Shaping a minibinder against a PadR family regulator

The target is a PadR family transcriptional regulator from the PVC group of bacteria, or possibly one domain of it. Its binding site is a largely helical surface, rich in hydrophobic side chains, with a few charged residues among them.

The target sequence is: MAVSFTSKTYWGGMLNASLCKFFILKAICDGPAHGYEIIRRVARMTNGFCVPTEGTIYPVLREFQRCGCVVCRKEVVKGRTRKVYTITPKGEEAFKAGAAVWRQGLCCVEQVIGQE

The starting design is a 91-residue minibinder that meets this site with its first and third helices: GNNDDEDALILFALKFAFNEMLDFFRILIDFLREVFGGDTDRPDRLYRELRRRFERAEREGDIEEARRVVDEIIREAFSLLIELIQRAKAQ

Predicted complex (target, then binder):
């Protein structure tokens, strides 16, 4: 398959892969959520640019839990058990640090491509 | 003490930021090799060196070195991104 380097889909895929973890963390910062709700929040906040799969989000959520960025609580809703993820103070600080580095770097890119 | 707790939180946040940029840099290096056929020897070596420097700074509690490494990987990752954009325009 030949993919054009100028293709919106091609560059979009690379950016999506790079920013996916950050979007997931932001979605949890917006409030407690279970996995499906996190997927929907990311899709909505990115206007469909990023729609993570379950295969993508659960490894990320496990990492966030391991590092202390989120906590997970089981809830029973209408007889079904689901995991709800809630941001921690460490996770809020991680989000702030991540936002700062992305803002700094993207500002430089915008200057290069948008200065004319 | 309280200063120790603050330092630990600062290092935690710096580690998260560093890992975001390290992952981004890895993706860009793979992109250079697989899409443009570019030589990745230098950026691969830099990737490993920055990772080692950050890990050492973390073990030693050296916040200022950790900050310097984060600043450096931001510069290196976004410089590589700009080069990839320029290569794409040349094609």

All structures and binding changes here are computed predictions, not measurements. Each round makes its substitutions on the best design so far.

Would F12D help or hurt the interaction with the target? It is predicted to hurt badly. Phe12, on the binder's first helix, rests against the target's Cys67, Cys69 and Lys90. With aspartate, the binder cannot be placed reliably. A possible attraction to the lysine seems a poor trade for the ring's nonpolar surface.

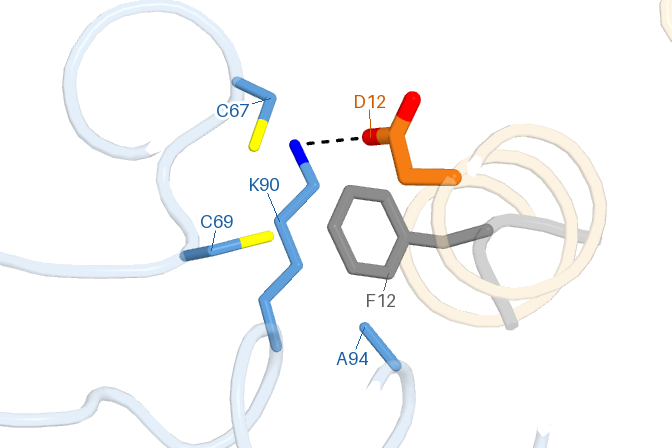
F12D is shown near target Cys67, Cys69 and Lys90, with the old side chain gray, the new one orange and target residues blue. Each close-up shows one of several predicted models, with close polar atoms joined by dashes; the description keeps to bonds found in a majority of the models.

Does I27Y+L28A weaken binding? Yes, the prediction is far weaker. On the binder's first helix, Ile27 lies against target Ala17 and Ser18, and Leu28 against target Met14. The variant has no dependable bound arrangement. Tyrosine may crowd its neighbors, or alanine may leave a gap, but this round cannot separate the two.

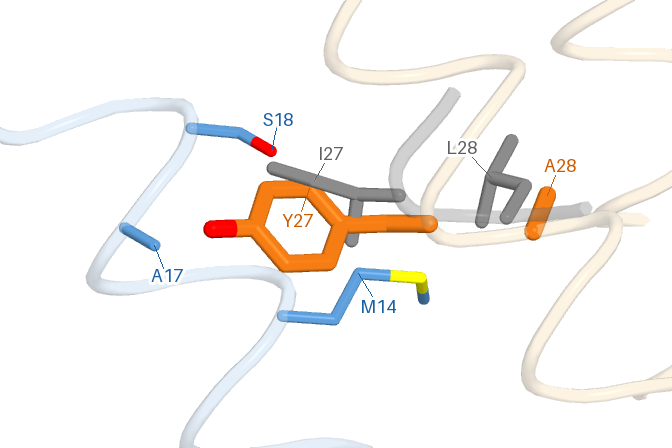
I27Y+L28A is shown beside target Met14, Ala17 and Ser18.

What is your call on F78I: keep, cut, or indifferent? Cut; predicted binding worsens. Phe78, on the binder's third helix, spans target Trp102, Gly105, Leu106 and Val109. Isoleucine retains only the glycine and valine, and binder Ile85 also loses touch with target Trp11. The smaller, branched side chain probably cannot fill the room the glycine leaves.

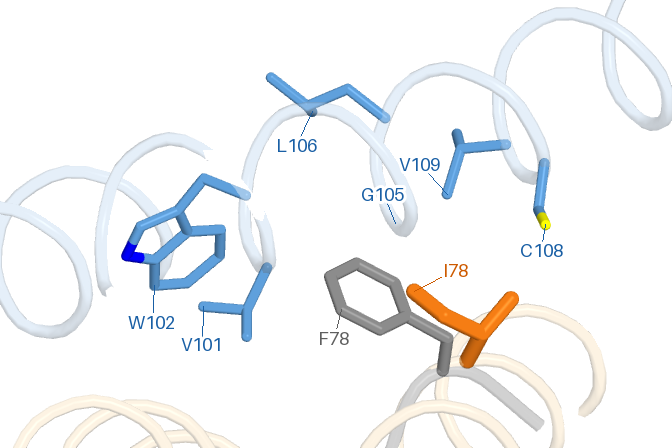
F78I is shown among target Trp102, Gly105, Leu106 and Val109.

How would you rate L9W+M21W? Very harmful, by the prediction. Along the first helix, binder Leu9 contacts target Lys90 and Glu93, while binder Met21 contacts target Val101 and Trp102. With both enlarged to tryptophan, the complex becomes uncertain. Excess bulk is a plausible cause at either position.

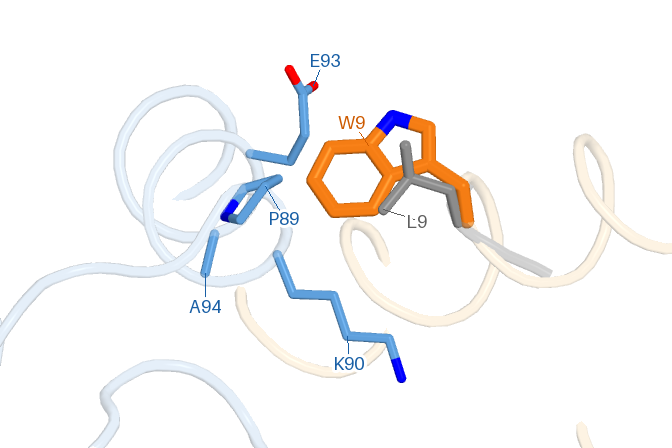
L9W is shown near target Lys90 and Glu93, with the variant laid onto the earlier design's pose.

Would F16K help or hurt? It is expected to hurt a great deal. The binder's Phe16 reaches from the first helix into a hydrophobic pocket formed by target Leu25, Phe64, Ala94 and Gly98. The lysine variant finds no convincing fit, likely because burying a charge there means shedding water with little in return.

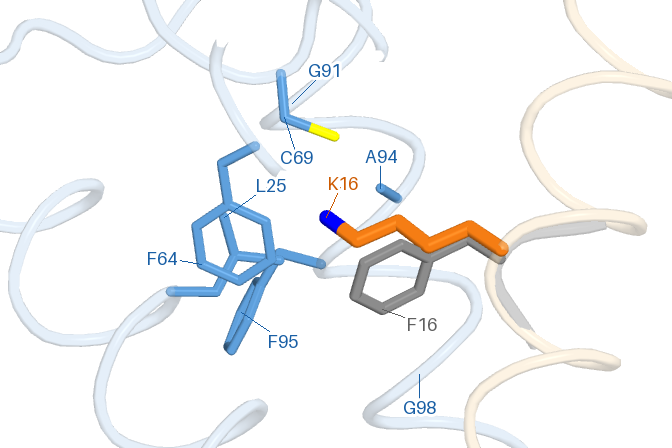
F16K is overlaid on the earlier design's pose, among target Leu25, Phe64, Ala94 and Gly98.

Does F24N+Q91R weaken binding? Yes, modelled binding falls sharply. Binder Phe24, on the first helix, sits against target Ser18 and Trp102, whereas Gln91, at the binder's tail, only grazes target Phe5. The variant's placement is unresolved. Losing the aromatic ring is the more obvious suspect, though neither substitution is tested alone.

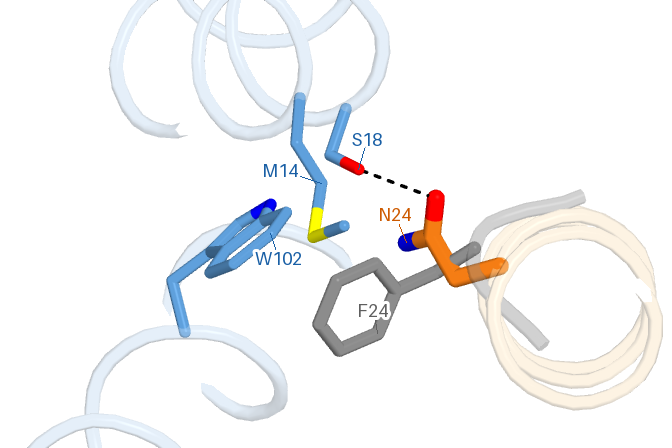
F24N is shown with target Met14, Ser18 and Trp102.

Is F12R+D23Q one to keep, cut, or shrug at? Cut; computed binding is much worse. The pair removes both the binder ring that covers target Cys67, Cys69 and Lys90 and the salt bridge from the binder's first-helix Asp23 to target Lys21. No trustworthy complex emerges. This echoes the earlier trouble with a charge at position 12, although the second substitution clouds the comparison.

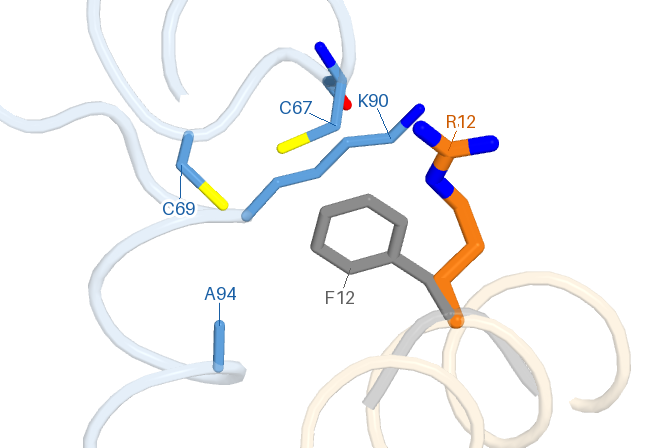
F12R is overlaid on the earlier design's pose, beside target Cys67, Cys69 and Lys90.

How does L84V rate as a change to the binder? Harmful to predicted binding, most likely. Leu84, on the binder's third helix, merely brushes target Trp11, and valine actually settles against it more fully. The contacts do not explain the loss.

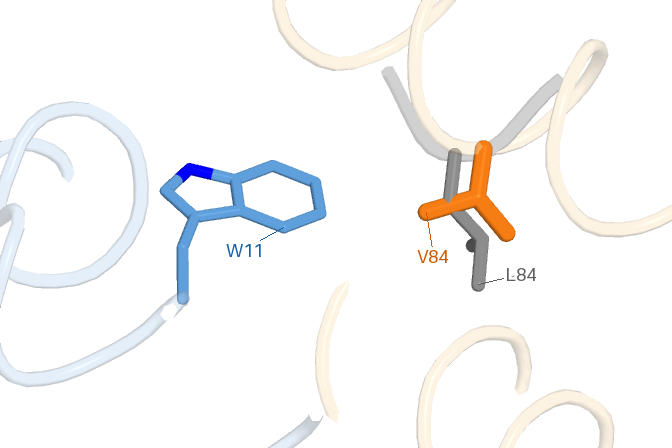
L84V is shown next to target Trp11.

Would E20F help or hurt the interaction? It hurts severely in the prediction. Glu20, on the binder's first helix, forms a hydrogen bond with target Trp102. Phenylalanine cannot make that bond, and its variant cannot be positioned with confidence. Even amid so much hydrophobic surface, this spot may need a polar partner, or it may lack room for a ring.

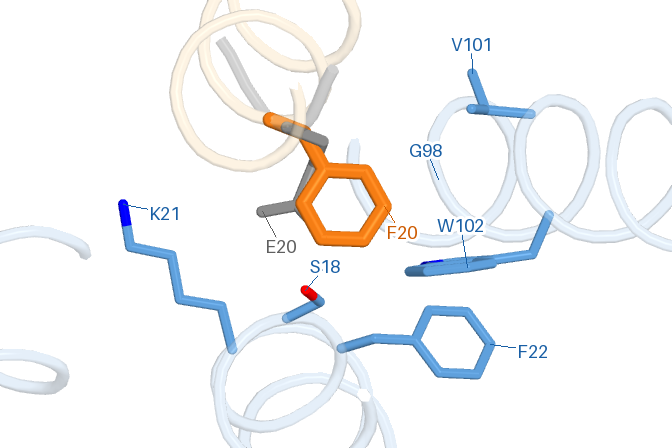
E20F is shown among target Ser18, Lys21, Phe22 and Trp102.

Does A13F weaken binding? Yes, the expected loss is large. The binder's Ala13 tucks against target Glu93, and with phenylalanine there is no clear bound structure. The first helix probably passes too close to the target here to admit a large side chain. The starting design is still the best design so far.

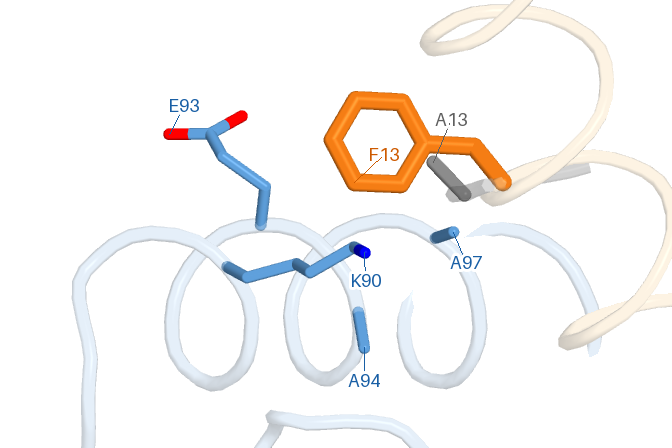
A13F is shown facing target Lys90, Glu93, Ala94 and Ala97.

What is your call on E60R+L81F: keep, cut, or indifferent? Keep; predicted binding improves. On the binder's third helix, Leu81 touches only target Trp11, while phenylalanine also reaches target Met14, Leu15 and Val109. Binder position 60, on the second helix, makes no lasting target contact with either side chain. Fuller hydrophobic packing is a plausible explanation, but it is not isolated. Both substitutions carry forward.

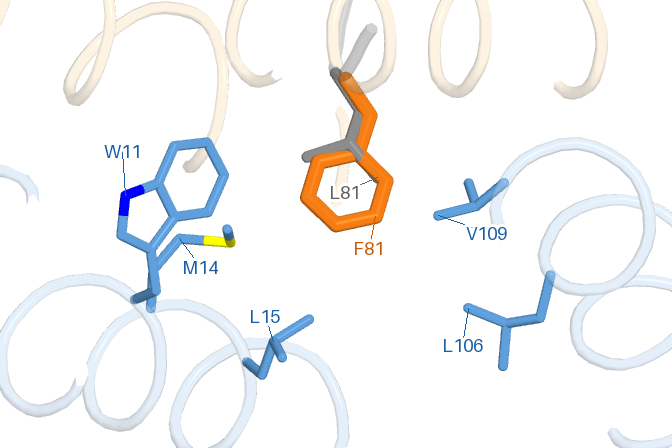
L81F is shown among target Trp11, Met14, Leu15 and Val109.

How would you rate I27R? Harmful, according to the prediction. In the best design so far, binder Ile27 lies across target Met14, Ala17 and Ser18. Arginine keeps the latter two but loses the methionine, suggesting that a long, charged side chain suits this patch less well than a compact hydrophobic one.

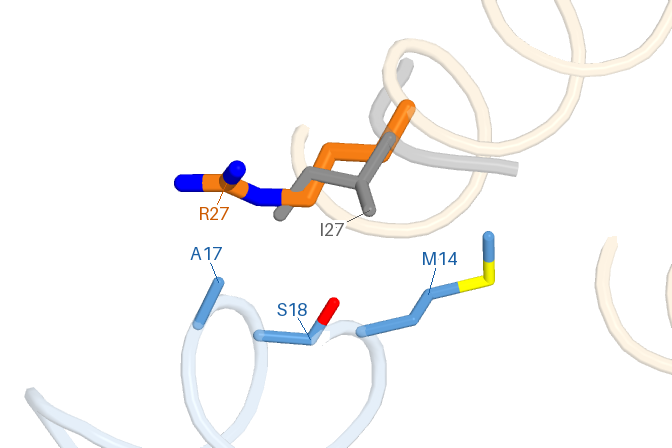
I27R is shown beside target Met14, Ala17 and Ser18.

Would D23N help or hurt? It is predicted to help. By now the binder's Asp23 only skims target Lys21, its original salt bridge partner, and asparagine instead lightly touches target Ala17 and Ser18. A neutral amide may cost less at the interface than a poorly paired charge, though such faint contacts settle little. Asn23 joins the best design so far.

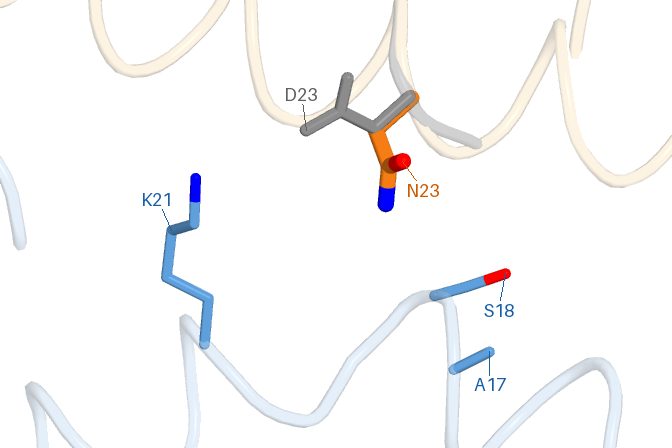
D23N is shown near target Ala17, Ser18 and Lys21.

Does I27Y on its own weaken binding? Yes, in the model it does. Where binder Ile27 meets target Met14, Ala17 and Ser18, tyrosine holds only the alanine. Binder Phe24 picks up a contact with target Met14, apparently without making up the difference. The larger ring seems a poorer match for this surface.

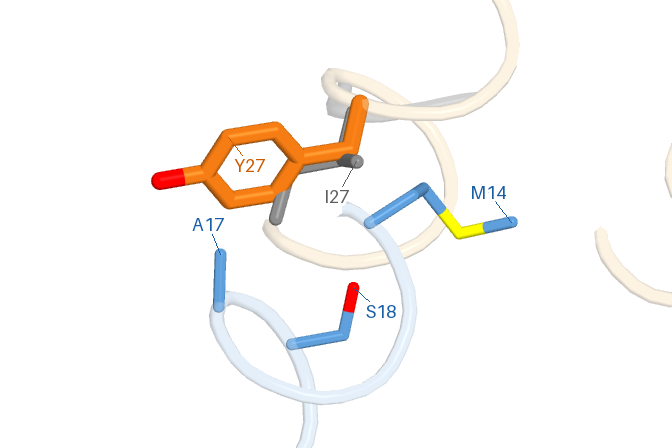
I27Y is shown with target Met14, Ala17 and Ser18.

Would you keep I27A+R60E, cut it, or be indifferent? Cut; expected binding drops steeply. Alanine gives up the hold of binder Ile27 on target Met14 and Ala17 and scarcely reaches target Ser18, although binder Phe24 again meets the methionine. Binder position 60, restored to glutamate, still has no stable target contact. Lost packing fits the other results at position 27, but the charge reversal may contribute.

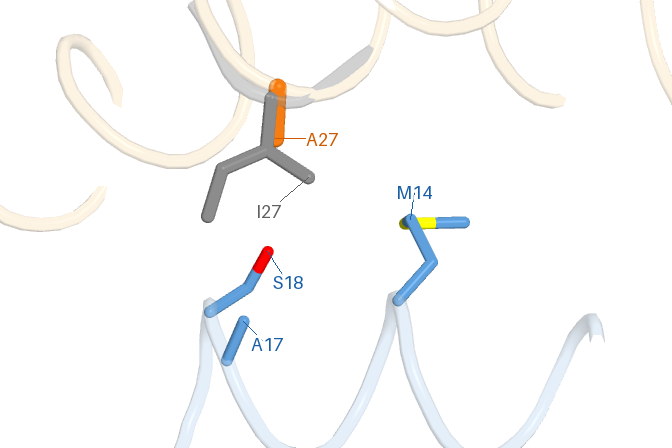
I27A is shown opposite target Met14, Ala17 and Ser18.

How does I74T rate as a change to the binder? Beneficial to predicted binding, most likely. Ile74, on the binder's third helix, contacts target Val101 and Gln104, while threonine retains only the valine. A smaller, more polar side chain may sit more comfortably near the glutamine, but the contacts alone do not account for the gain. Thr74 is kept.

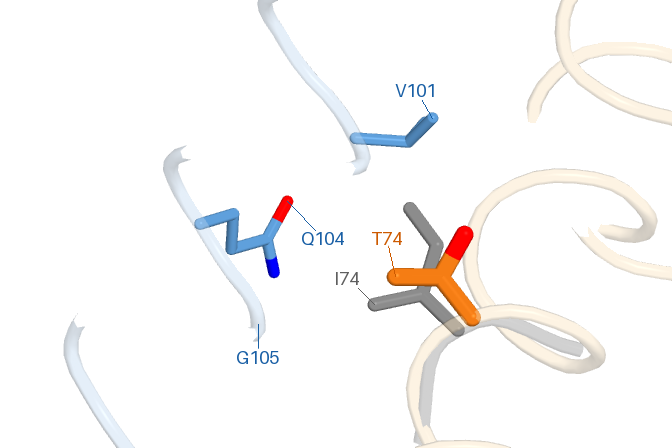
I74T is shown beside target Val101, Gln104 and Gly105.

The best design overall carries D23N+E60R+I74T+L81F. It is predicted to bind far better than the starting design, and its interface is modelled with confidence.

Its sequence is: GNNDDEDALILFALKFAFNEMLNFFRILIDFLREVFGGDTDRPDRLYRELRRRFERAERRGDIEEARRVVDEITREAFSLFIELIQRAKAQ

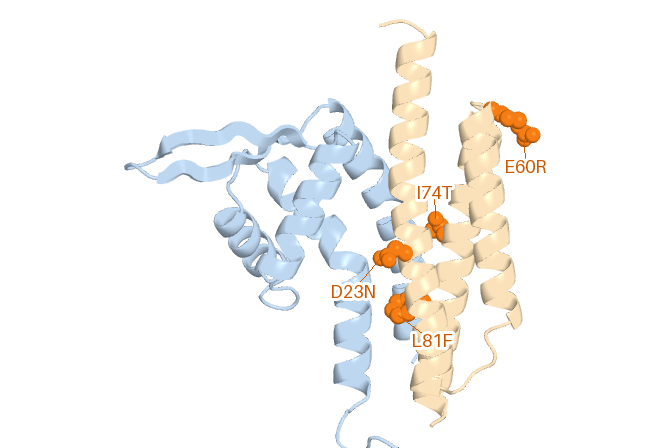
The whole final complex is shown with the target pale blue, the binder pale orange and the side chains that differ from the start as orange spheres.

Against this target, the predictions favor a broad hydrophobic face built from two helices. On the binder's first helix, they favor phenylalanine at 12, over target Cys67 and Cys69, and at 16, beside target Leu25, Ala94 and Gly98. On the third, they favor Phe78 across target Trp102, Gly105, Leu106 and Val109. Binder Phe24 and Phe81 also look valuable, though their evidence comes from paired substitutions.

Around those rings, the predicted preferences on the binder are for a small residue at 13, a hydrogen-bonding glutamate at 20 facing target Trp102, isoleucine at 27 and leucine over valine at 84. Neutral polar side chains do well at 23 and 74, as asparagine and threonine respectively.

The predictions argue against placing charges at binder positions 12, 16 or 27, shrinking Phe78, or introducing rings at 13, 20 or 27, and against tryptophans at 9 and 21 together. They favor matching each side chain to the space available over simply adding bulk or contacts.